Student: The target is the Ig-like V-type domain of mouse CEACAM5: GESVLLLVHNLPKNLQSLFWYKGVIAEEKSELIQHIIATSSSLPGPAHSGRETVYSNGSLLLQRVMQNDTGFYTLLTMSTDLKDEIAHVQLQ

The starting binder is an antibody Fv: VH: EVQLVQSGAEVKKPGSSVKVSCKASGYFFYKRAIHWVRQAPGQGLEWIGEIEARDGEPKYNQKFKDRATLTVDKSTSTAYMELSSLRSEDTAVYYCARGLLTYLDDGLAVWGQGTLVTVSS VL: DIQMTQSPSSVSASVGDRVTITCKASQSVSDDLAWYQQKPGKSPKLLIYKVGNLFSGVPSRFSDSGSGTDFTLTISSLQPEDFATYFCQQDYSSPWTFGGGTKVEIK

A model of the two together, with the target as the first chain:
């Protein structure tokens, strides 16, 4: 039941959008939520559970955390210089 | 490295169809649309349409809507453009290209090498 | 469809020259305009997008200006590698349309 904030440091400059995934692989079926910087809007992915909120600073709020939520989460960032970057965060 | 690699040149007869492939690598294919643009010899560039790789939703230049079919295969990260009822004026180099940004159509940042399609009797 | 008219169709210039290419849209495209460079036998390459945004890796001698219907690409000091054909392109309205091109040649 608690809420957890997954933090990411050192977001790239010229950030256009960011995507959170459950697991270590950034694959479509594991996509939780995305955030588009230009429109300040978020869009759910196929794995979205309704418990996810993503912020412009890259952090992911996950509400009502359960045991099966543990493990790695992956952040994908996309920028206007074609530099896509990946970061991993572990939820224990 | 982001790359779009297209199928080889084709020679076709009038009235037939051609299907050009465009294999993407180096990025998350489902994250961006693939655009198709052609260039007749000595001529400018003409936009045929685009397809969203995530859901396979195409948009067409109305000029081509009745003859062009855009598809994607996410499992192979490949986009396809099929043009039917070919005529001699369809002789051109056909390019696939990828936009710079997701959800914002801001320039075609990555281009395939082009596929020459020659239509002659 | 929005027509994009480029001028001149060609320009003959020397290394070091300032080169200016114009692009006119038949109706407003706001700042939704991009510029491409194409060398013979090669695919186009993106130079500038959404007026004023230099694509990564493009030299600073390339710049553009304009909004609405009248746009300009400037090469401040032409280099040997800049001899190519240049296209403008609007992405404001479907279908996307390109200018007819401007060939920059060695004088």
């Amino acid at each position: 039941g608690e809420s957890v904030l997954l933090l990411v440091h050192n977001l790239p400059k010229n950030l256009q959008s960011l995507f959170w995934y459950k697991g270590v692989i950034a694959e479509e079926k594991s996509e939780l939520i995305q955030h588009i910087i230009a429109t300040s809007s978020s869009l759910p992915g196929p794995a979205h559970s309704g418990r996810e909120t993503v912020y412009s600073n890259g952090s992911l709020l996950l509400q009502r955390v359960m045991q099966n939520d543990t493990g790695f989460y992956t952040l994908l960032t996309m920028s206007t210089d074609l530099k896509d970057e990946i970061a991993h965060v572990q939820l224990q | 490295e982001v790359q779009l690699v297209q199928s080889g040149a084709e020679v076709k007869k009038p009235g037939s169809s051609v299907k050009v492939s465009c294999k993407a690598s180096g990025y998350f294919f489902y994250k961006r649309a693939i655009h198709w643009v052609r260039q007749a010899p000595g001529q400018g560039l003409e936009w045929i349409g685009e397809i969203e790789a995530r859901d396979g939703e195409p948009k067409y230049n109305q000029k081509f809507k009745d003859r062009a079919t855009l598809t994607v295969d996410k499992s192979t990260s490949t986009a396809y453009m099929e043009l039917s009822s070919l005529r001699s004026e369809d002789t051109a180099v056909y390019y696939c290209a990828r936009g710079l940004l997701t959800y914002l159509d801001d320039g075609l940042a990555v281009w395939g090498q082009g596929t020459l399609v020659t239509v002659s009797s | 469809d929005i027509q994009m008219t480029q001028s001149p169709s060609s320009v003959s210039a020397s290394v070091g020259d300032r080169v200016t290419i114009t692009c006119k849209a038949s109706q407003s495209v706001s700042d939704d305009l991009a510029w491409y460079q194409q060398k013979p036998g090669k695919s186009p390459k993106l130079l500038i997008y959404k007026v004023g945004n230099l694509f990564s890796g493009v030299p600073s001698r390339f710049s553009d200006s304009g909004s609405g219907t009248d746009f300009t690409l400037t090469i401040s000091s032409l280099q040997p590698e800049d001899f190519a054909t240049y296209f403008c392109q609007q992405d404001y309205s479907s279908p996307w349309t390109f200018g007819g091109g401007t060939k920059v040649e060695i004088k």

Where do they meet?

Tutor: On a face of target strands bearing Phe19, Tyr21, Ile36 and Met78, bordered by acidic Glu28 and Glu31 and a loop containing Thr80, Leu82 and Asp84. The binder's heavy chain (HC) engages mainly through CDR-H1 and CDR-H3, its light chain (LC) through CDR-L2. Numbering is sequential along each chain, not an antibody scheme. Every effect rests on a model's assessment of the interface, so structures and outcomes alike are computed, not measured.

Student: HC Lys31 rests on target Phe19 and Met78, hydrogen-bonds to Tyr21 and forms a salt bridge with Glu31. What would you anticipate from HC K31P?

Tutor: A predicted improvement, and the substitution is carried forward. Proline keeps only the Phe19 and Met78 contacts. HC Phe28 gains packing and a backbone hydrogen bond with target Asp84, and HC Thr102 replaces HC Tyr103 in bonding to target Gln34. Proline may stiffen the loop in a useful shape.

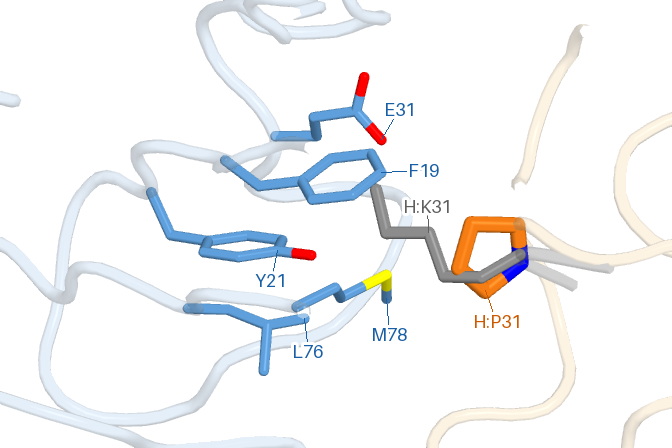
HC K31P, with the old side chain gray, the new one orange, and target Phe19, Tyr21, Glu31 and Met78 blue. Only one of the repeated predictions is pictured each time, with dashes for its possible hydrogen bonds; the discussion ignores those that don't recur across predictions.

Student: HC Phe28 contacts target Ala26, Leu76, Asp84 and Ile86, HC Tyr30 hydrogen-bonds to target Tyr21 and Glu31, and HC Arg98 grazes target Leu82. Does HC F28I/Y30D/R98K favor or disfavor binding?

Tutor: It is predicted to disfavor binding strongly, with no reliable pose. Aspartate near the target's glutamates could be repelled, but the three effects cannot be separated.

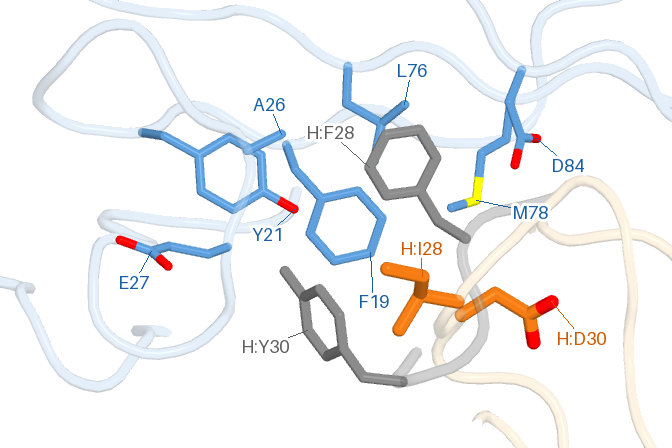
HC F28I/Y30D overlaid on the earlier pose, with target Tyr21, Ala26, Leu76 and Asp84.

Student: HC Leu100 lies against target Thr80. Is binding preserved, improved or reduced following HC L100Q?

Tutor: Greatly reduced in the prediction, and the binder's placement becomes uncertain. A polar amide may be a poor replacement for leucine's nonpolar packing.

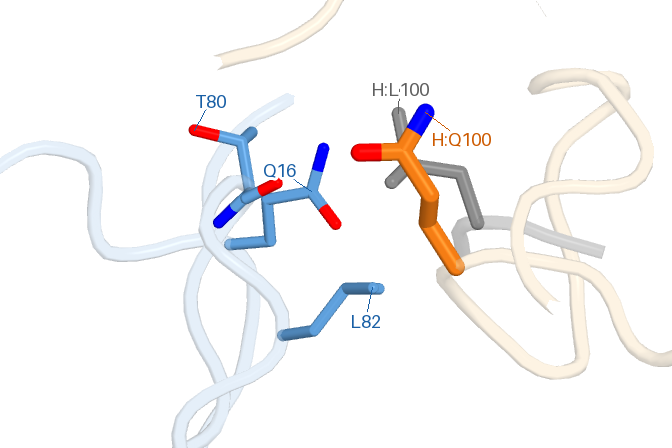
HC L100Q with target Gln16, Thr80 and Leu82.

Student: LC Phe55 sits against target Leu82. Does the binder bind better with LC F55Y?

Tutor: No, it is predicted to bind far worse, without a dependable pose. Tyrosine adds only a hydroxyl, which may be costly to bury beside a leucine.

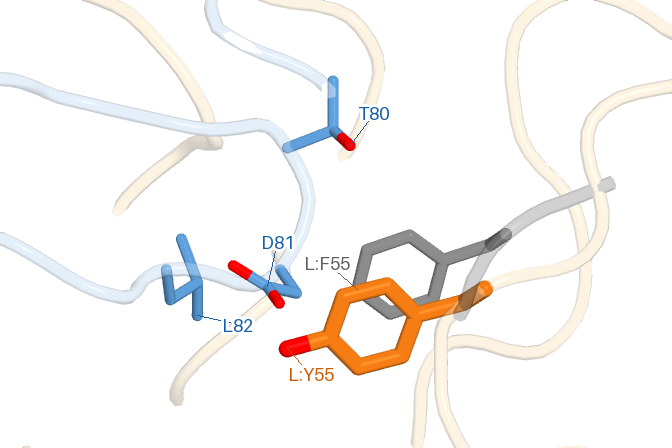
LC F55Y with target Thr80, Asp81 and Leu82.

Student: HC Thr102 hydrogen-bonds to target Gln34 and touches Met78. What is the expected outcome of HC T102P?

Tutor: Probably improved binding, so it joins K31P in the best design so far. Proline gives up the hydrogen bond but stays on Met78, while HC Leu101 reaches target Met78 and HC Leu104 reaches target Ile36. A more rigid CDR-H3 may present those leucines better.

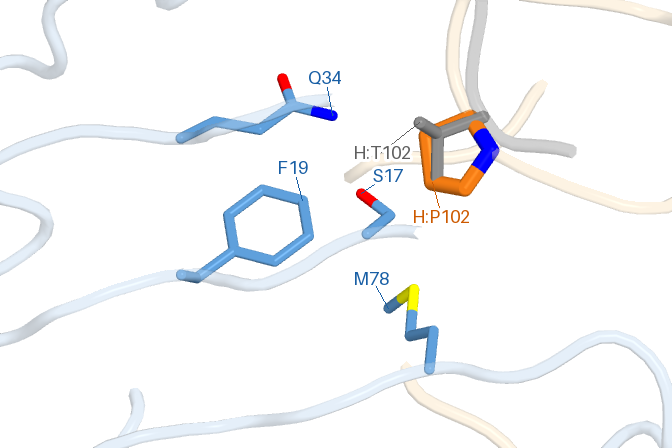
HC T102P with target Ser17, Phe19, Gln34 and Met78.

Student: With both prolines present, LC Phe55 still meets target Leu82. Does LC F55Y weaken binding here?

Tutor: Yes, modelled binding again falls sharply, and no pose is trustworthy. The apparent difficulty with the hydroxyl persists despite the altered CDR-H3.

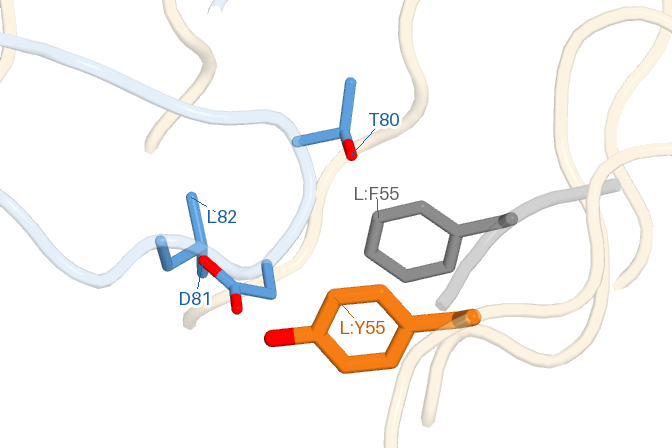
LC F55Y beside target Thr80, Asp81 and Leu82.

Student: HC Tyr27 brushes target Asp84, while target Thr80 meets HC Leu100 and, faintly, framework LC Tyr49. What would you anticipate from HC Y27G/L100W with LC Y49F?

Tutor: A steep predicted decline, leaving the complex unresolved. Tryptophan might crowd the target loop, or glycine might loosen CDR-H1, but this mutant isolates neither.

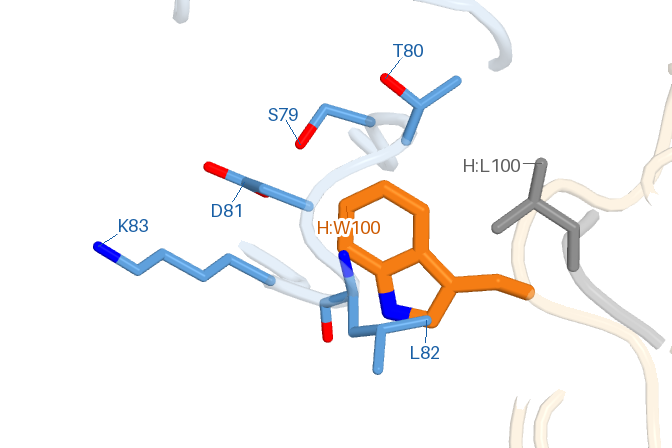
HC L100W overlaid on the earlier pose, with target Thr80, Asp81 and Leu82.

Student: HC Arg32 leans on target Met78 and forms a salt bridge with Asp84. Does HC R32Y favor or disfavor binding?

Tutor: It disfavors binding in the model. Tyrosine keeps the Met78 contact and hydrogen-bonds to Asp84, and HC Leu101 picks up target Thr80. Perhaps the large ring fits too poorly to make up for the lost charge pair.

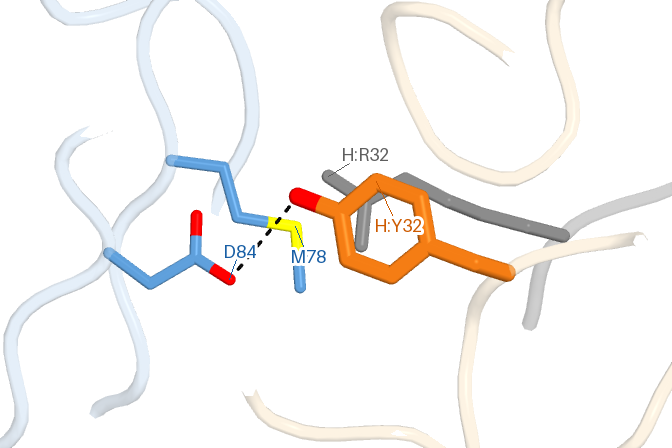
HC R32Y with target Met78 and Asp84.

Student: HC Tyr30 bonds to target Tyr21 and Glu31, HC Arg32 pairs with target Asp84, and HC Tyr103 covers target Gln34, Ile36 and Leu43. Is binding preserved, improved or reduced following HC Y30F/R32Q/Y103F?

Tutor: Predicted binding is much reduced, with no settled arrangement. Two hydroxyls and a charge disappear together, so lost polar contacts are a plausible cause, though no single substitution can be blamed.

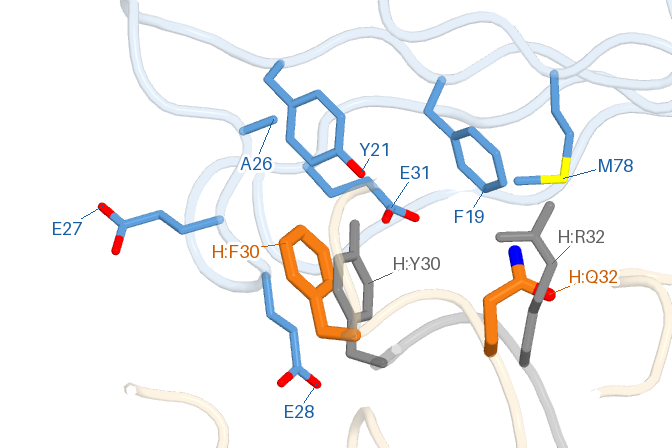
HC Y30F/R32Q with target Tyr21, Glu28, Glu31 and Met78.

Student: HC Tyr27 only skims target Asp84. Does the binder bind better with HC Y27K?

Tutor: No, far worse by prediction, and the model cannot place it reliably. So faint a contact does not explain this; the ring may instead support the shape of CDR-H1.

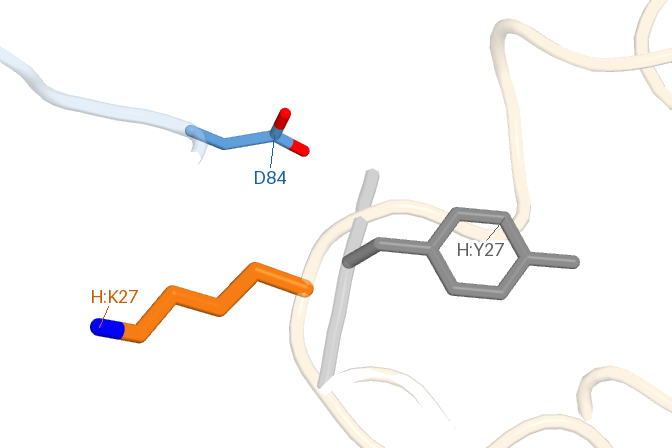
HC Y27K overlaid on the earlier pose, with target Asp84.

Student: What is the expected outcome of LC F55W, replacing the phenylalanine against target Leu82?

Tutor: Probably greatly diminished binding, with no clear docking. Since tyrosine also fares badly, this spot may have room for a phenyl ring and little more.

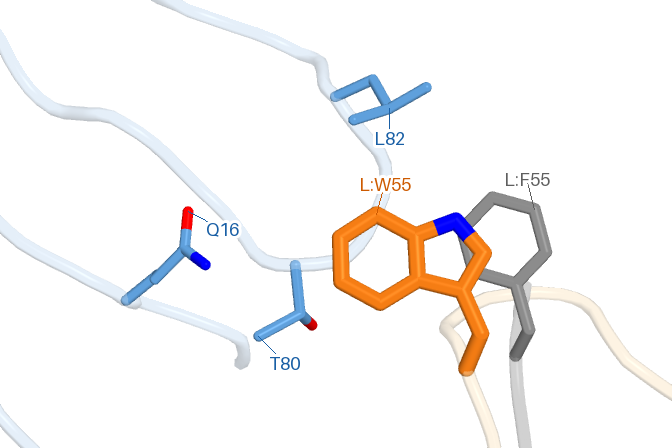
LC F55W with target Gln16, Thr80 and Leu82.

Student: HC Tyr30 nestles among target Tyr21, Glu28 and Glu31, hydrogen-bonding to Tyr21 and Glu31. Does HC Y30F alone weaken binding?

Tutor: Yes, severely in the prediction, which gives no secure pose. Only the hydroxyl is removed, suggesting that its hydrogen bonds anchor the loop. That loss could also suffice to explain the triple mutant containing Y30F.

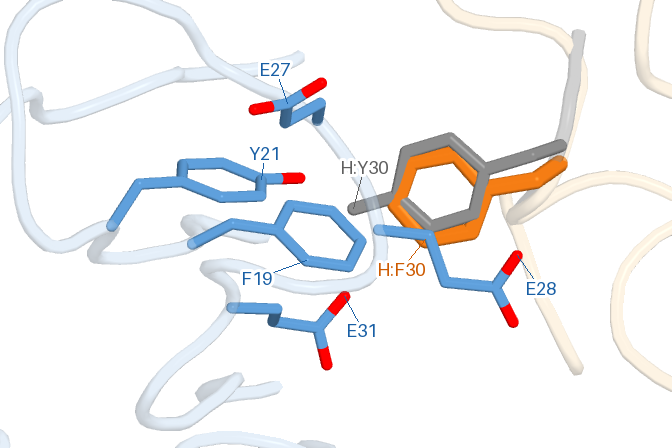
HC Y30F with target Tyr21, Glu28 and Glu31.

Student: HC Phe28 contacts target Ala26, Leu76, Asp84 and Ile86, HC Arg32 engages target Met78 and Asp84, and LC Ser30 has no consistent target contact. What would you anticipate from HC F28L/R32H with LC S30Y?

Tutor: A large predicted improvement, and all three enter the best design so far. HC Leu28 only grazes target Tyr21, Ala26, Leu76 and Asp84. HC His32 keeps target Met78 without the salt bridge, LC Tyr30 makes no lasting contact, and HC Val110 leaves target Leu82. These thinner contacts do not explain the gain. Smaller side chains might let CDR-H1 settle better, but no substitution earns individual credit.

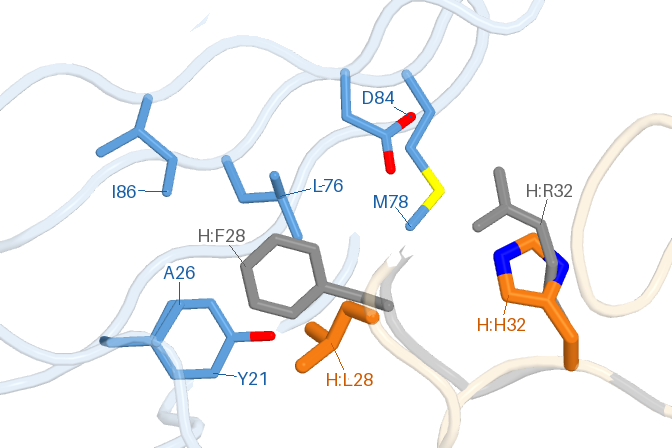
HC F28L/R32H with target Ala26, Leu76, Met78 and Asp84.

Student: HC Arg98 just reaches target Leu82. Does HC R98E favor or disfavor binding?

Tutor: It heavily disfavors computed binding, and the pose becomes doubtful. Reversing the charge may disturb the base of CDR-H3 or repel the acidic target loop; the slight contact alone cannot account for it.

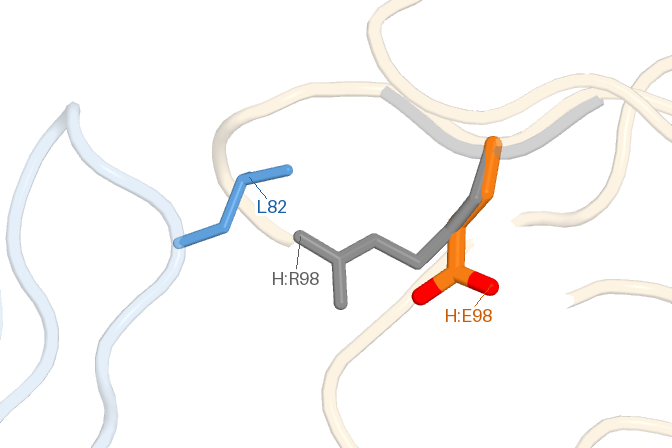
HC R98E overlaid on the earlier pose, with target Leu82.

Student: HC Leu28 lightly contacts target Tyr21, Ala26, Leu76 and Asp84. Is binding preserved, improved or reduced following HC L28D?

Tutor: Sharply reduced, the model predicts, with no convincing placement. A carboxylate probably suits neither the nonpolar neighbors nor Asp84, whereas leucine and phenylalanine are both accommodated.

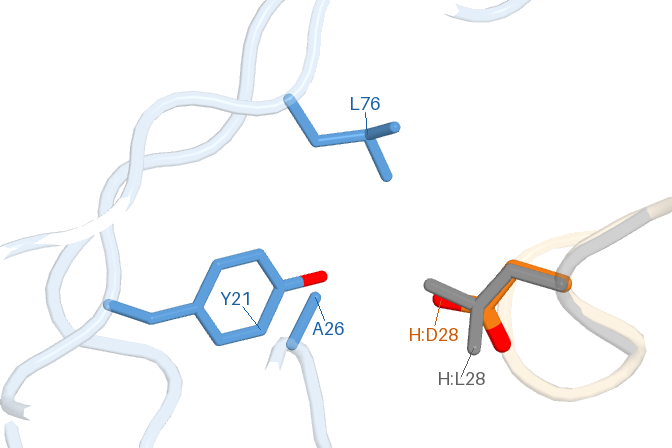
HC L28D overlaid on the earlier pose, with target Tyr21, Ala26 and Leu76.

Student: HC Tyr30 bonds to target Tyr21 and Glu31, HC Pro31 rests on target Phe19, and HC Leu104 on target Ile36. Does the binder bind better with HC Y30K/P31R/L104A?

Tutor: No, it is expected to bind far worse, and its position is uncertain. Losing the tyrosine could be enough, judging from Y30F, though the other substitutions may contribute.

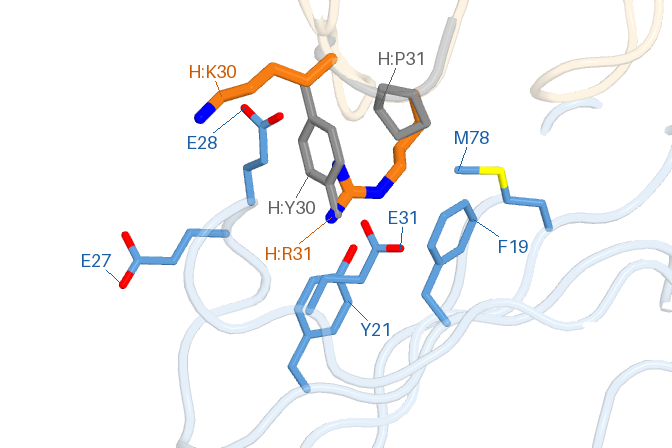
HC Y30K/P31R overlaid on the earlier pose, with target Phe19, Tyr21 and Glu31.

Student: HC Leu101 touches target Gln16 and Met78. What is the expected outcome of HC L101G?

Tutor: Probably unchanged binding, so leucine stays. Glycine hardly reaches Gln16, but HC Leu104 moves from target Ile36 to Gln16, HC Pro31 gains target Met78, and HC Ala109 gains target Leu82. These adjustments may offset the missing side chain.

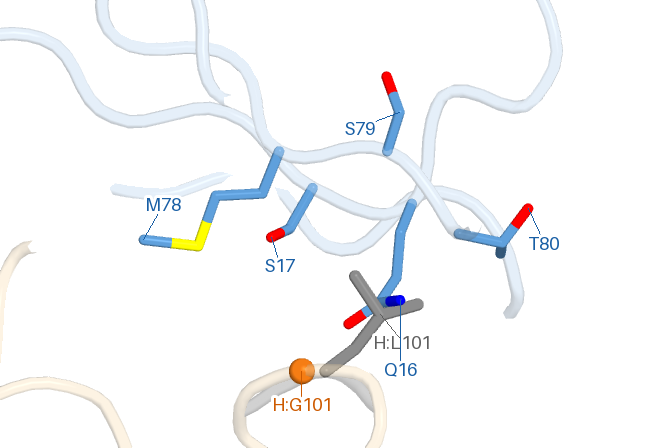
HC L101G with target Gln16, Met78 and Thr80.

Student: Which design ranks highest overall?

Tutor: The one carrying HC F28L/K31P/R32H/T102P and LC S30Y. Its predicted binding is far better than the starting design's, and its interface is confidently modelled: VH: EVQLVQSGAEVKKPGSSVKVSCKASGYLFYPHAIHWVRQAPGQGLEWIGEIEARDGEPKYNQKFKDRATLTVDKSTSTAYMELSSLRSEDTAVYYCARGLLPYLDDGLAVWGQGTLVTVSS VL: DIQMTQSPSSVSASVGDRVTITCKASQSVYDDLAWYQQKPGKSPKLLIYKVGNLFSGVPSRFSDSGSGTDFTLTISSLQPEDFATYFCQQDYSSPWTFGGGTKVEIK

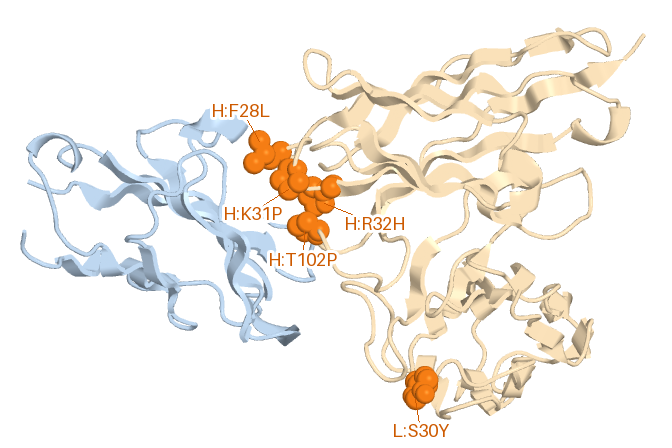
The whole final complex, with the target pale blue, the binder pale orange, and side chains differing from the start as orange spheres.

Student: What does this target want from a binder?

Tutor: The predictions favor compact packing over target Phe19 and Met78, supplied by prolines at HC 31 and 102, each beneficial despite surrendering polar contacts. HC His32 also meets Met78, but is favored only as part of a set with HC Leu28 and LC Tyr30.

At the acidic edge, they favor HC Tyr30 with its hydroxyl bonded to target Tyr21 and Glu31. HC Arg54 and Lys74 add salt bridges to target Glu31 and Glu28 respectively, though neither is varied here. HC Tyr103 covers target Ile36 and Leu43, while the target's Thr80 and Leu82 appear to want the nonpolar shapes of HC Leu100 and LC Phe55.

The predictions also favor keeping HC Tyr27 and Arg98 despite their faint contacts, whereas HC Leu101 can lose its side chain with little effect. They argue against acidic residues at HC 28 or 98, glutamine at HC 100, tyrosine at HC 32, and a larger aromatic at LC 55.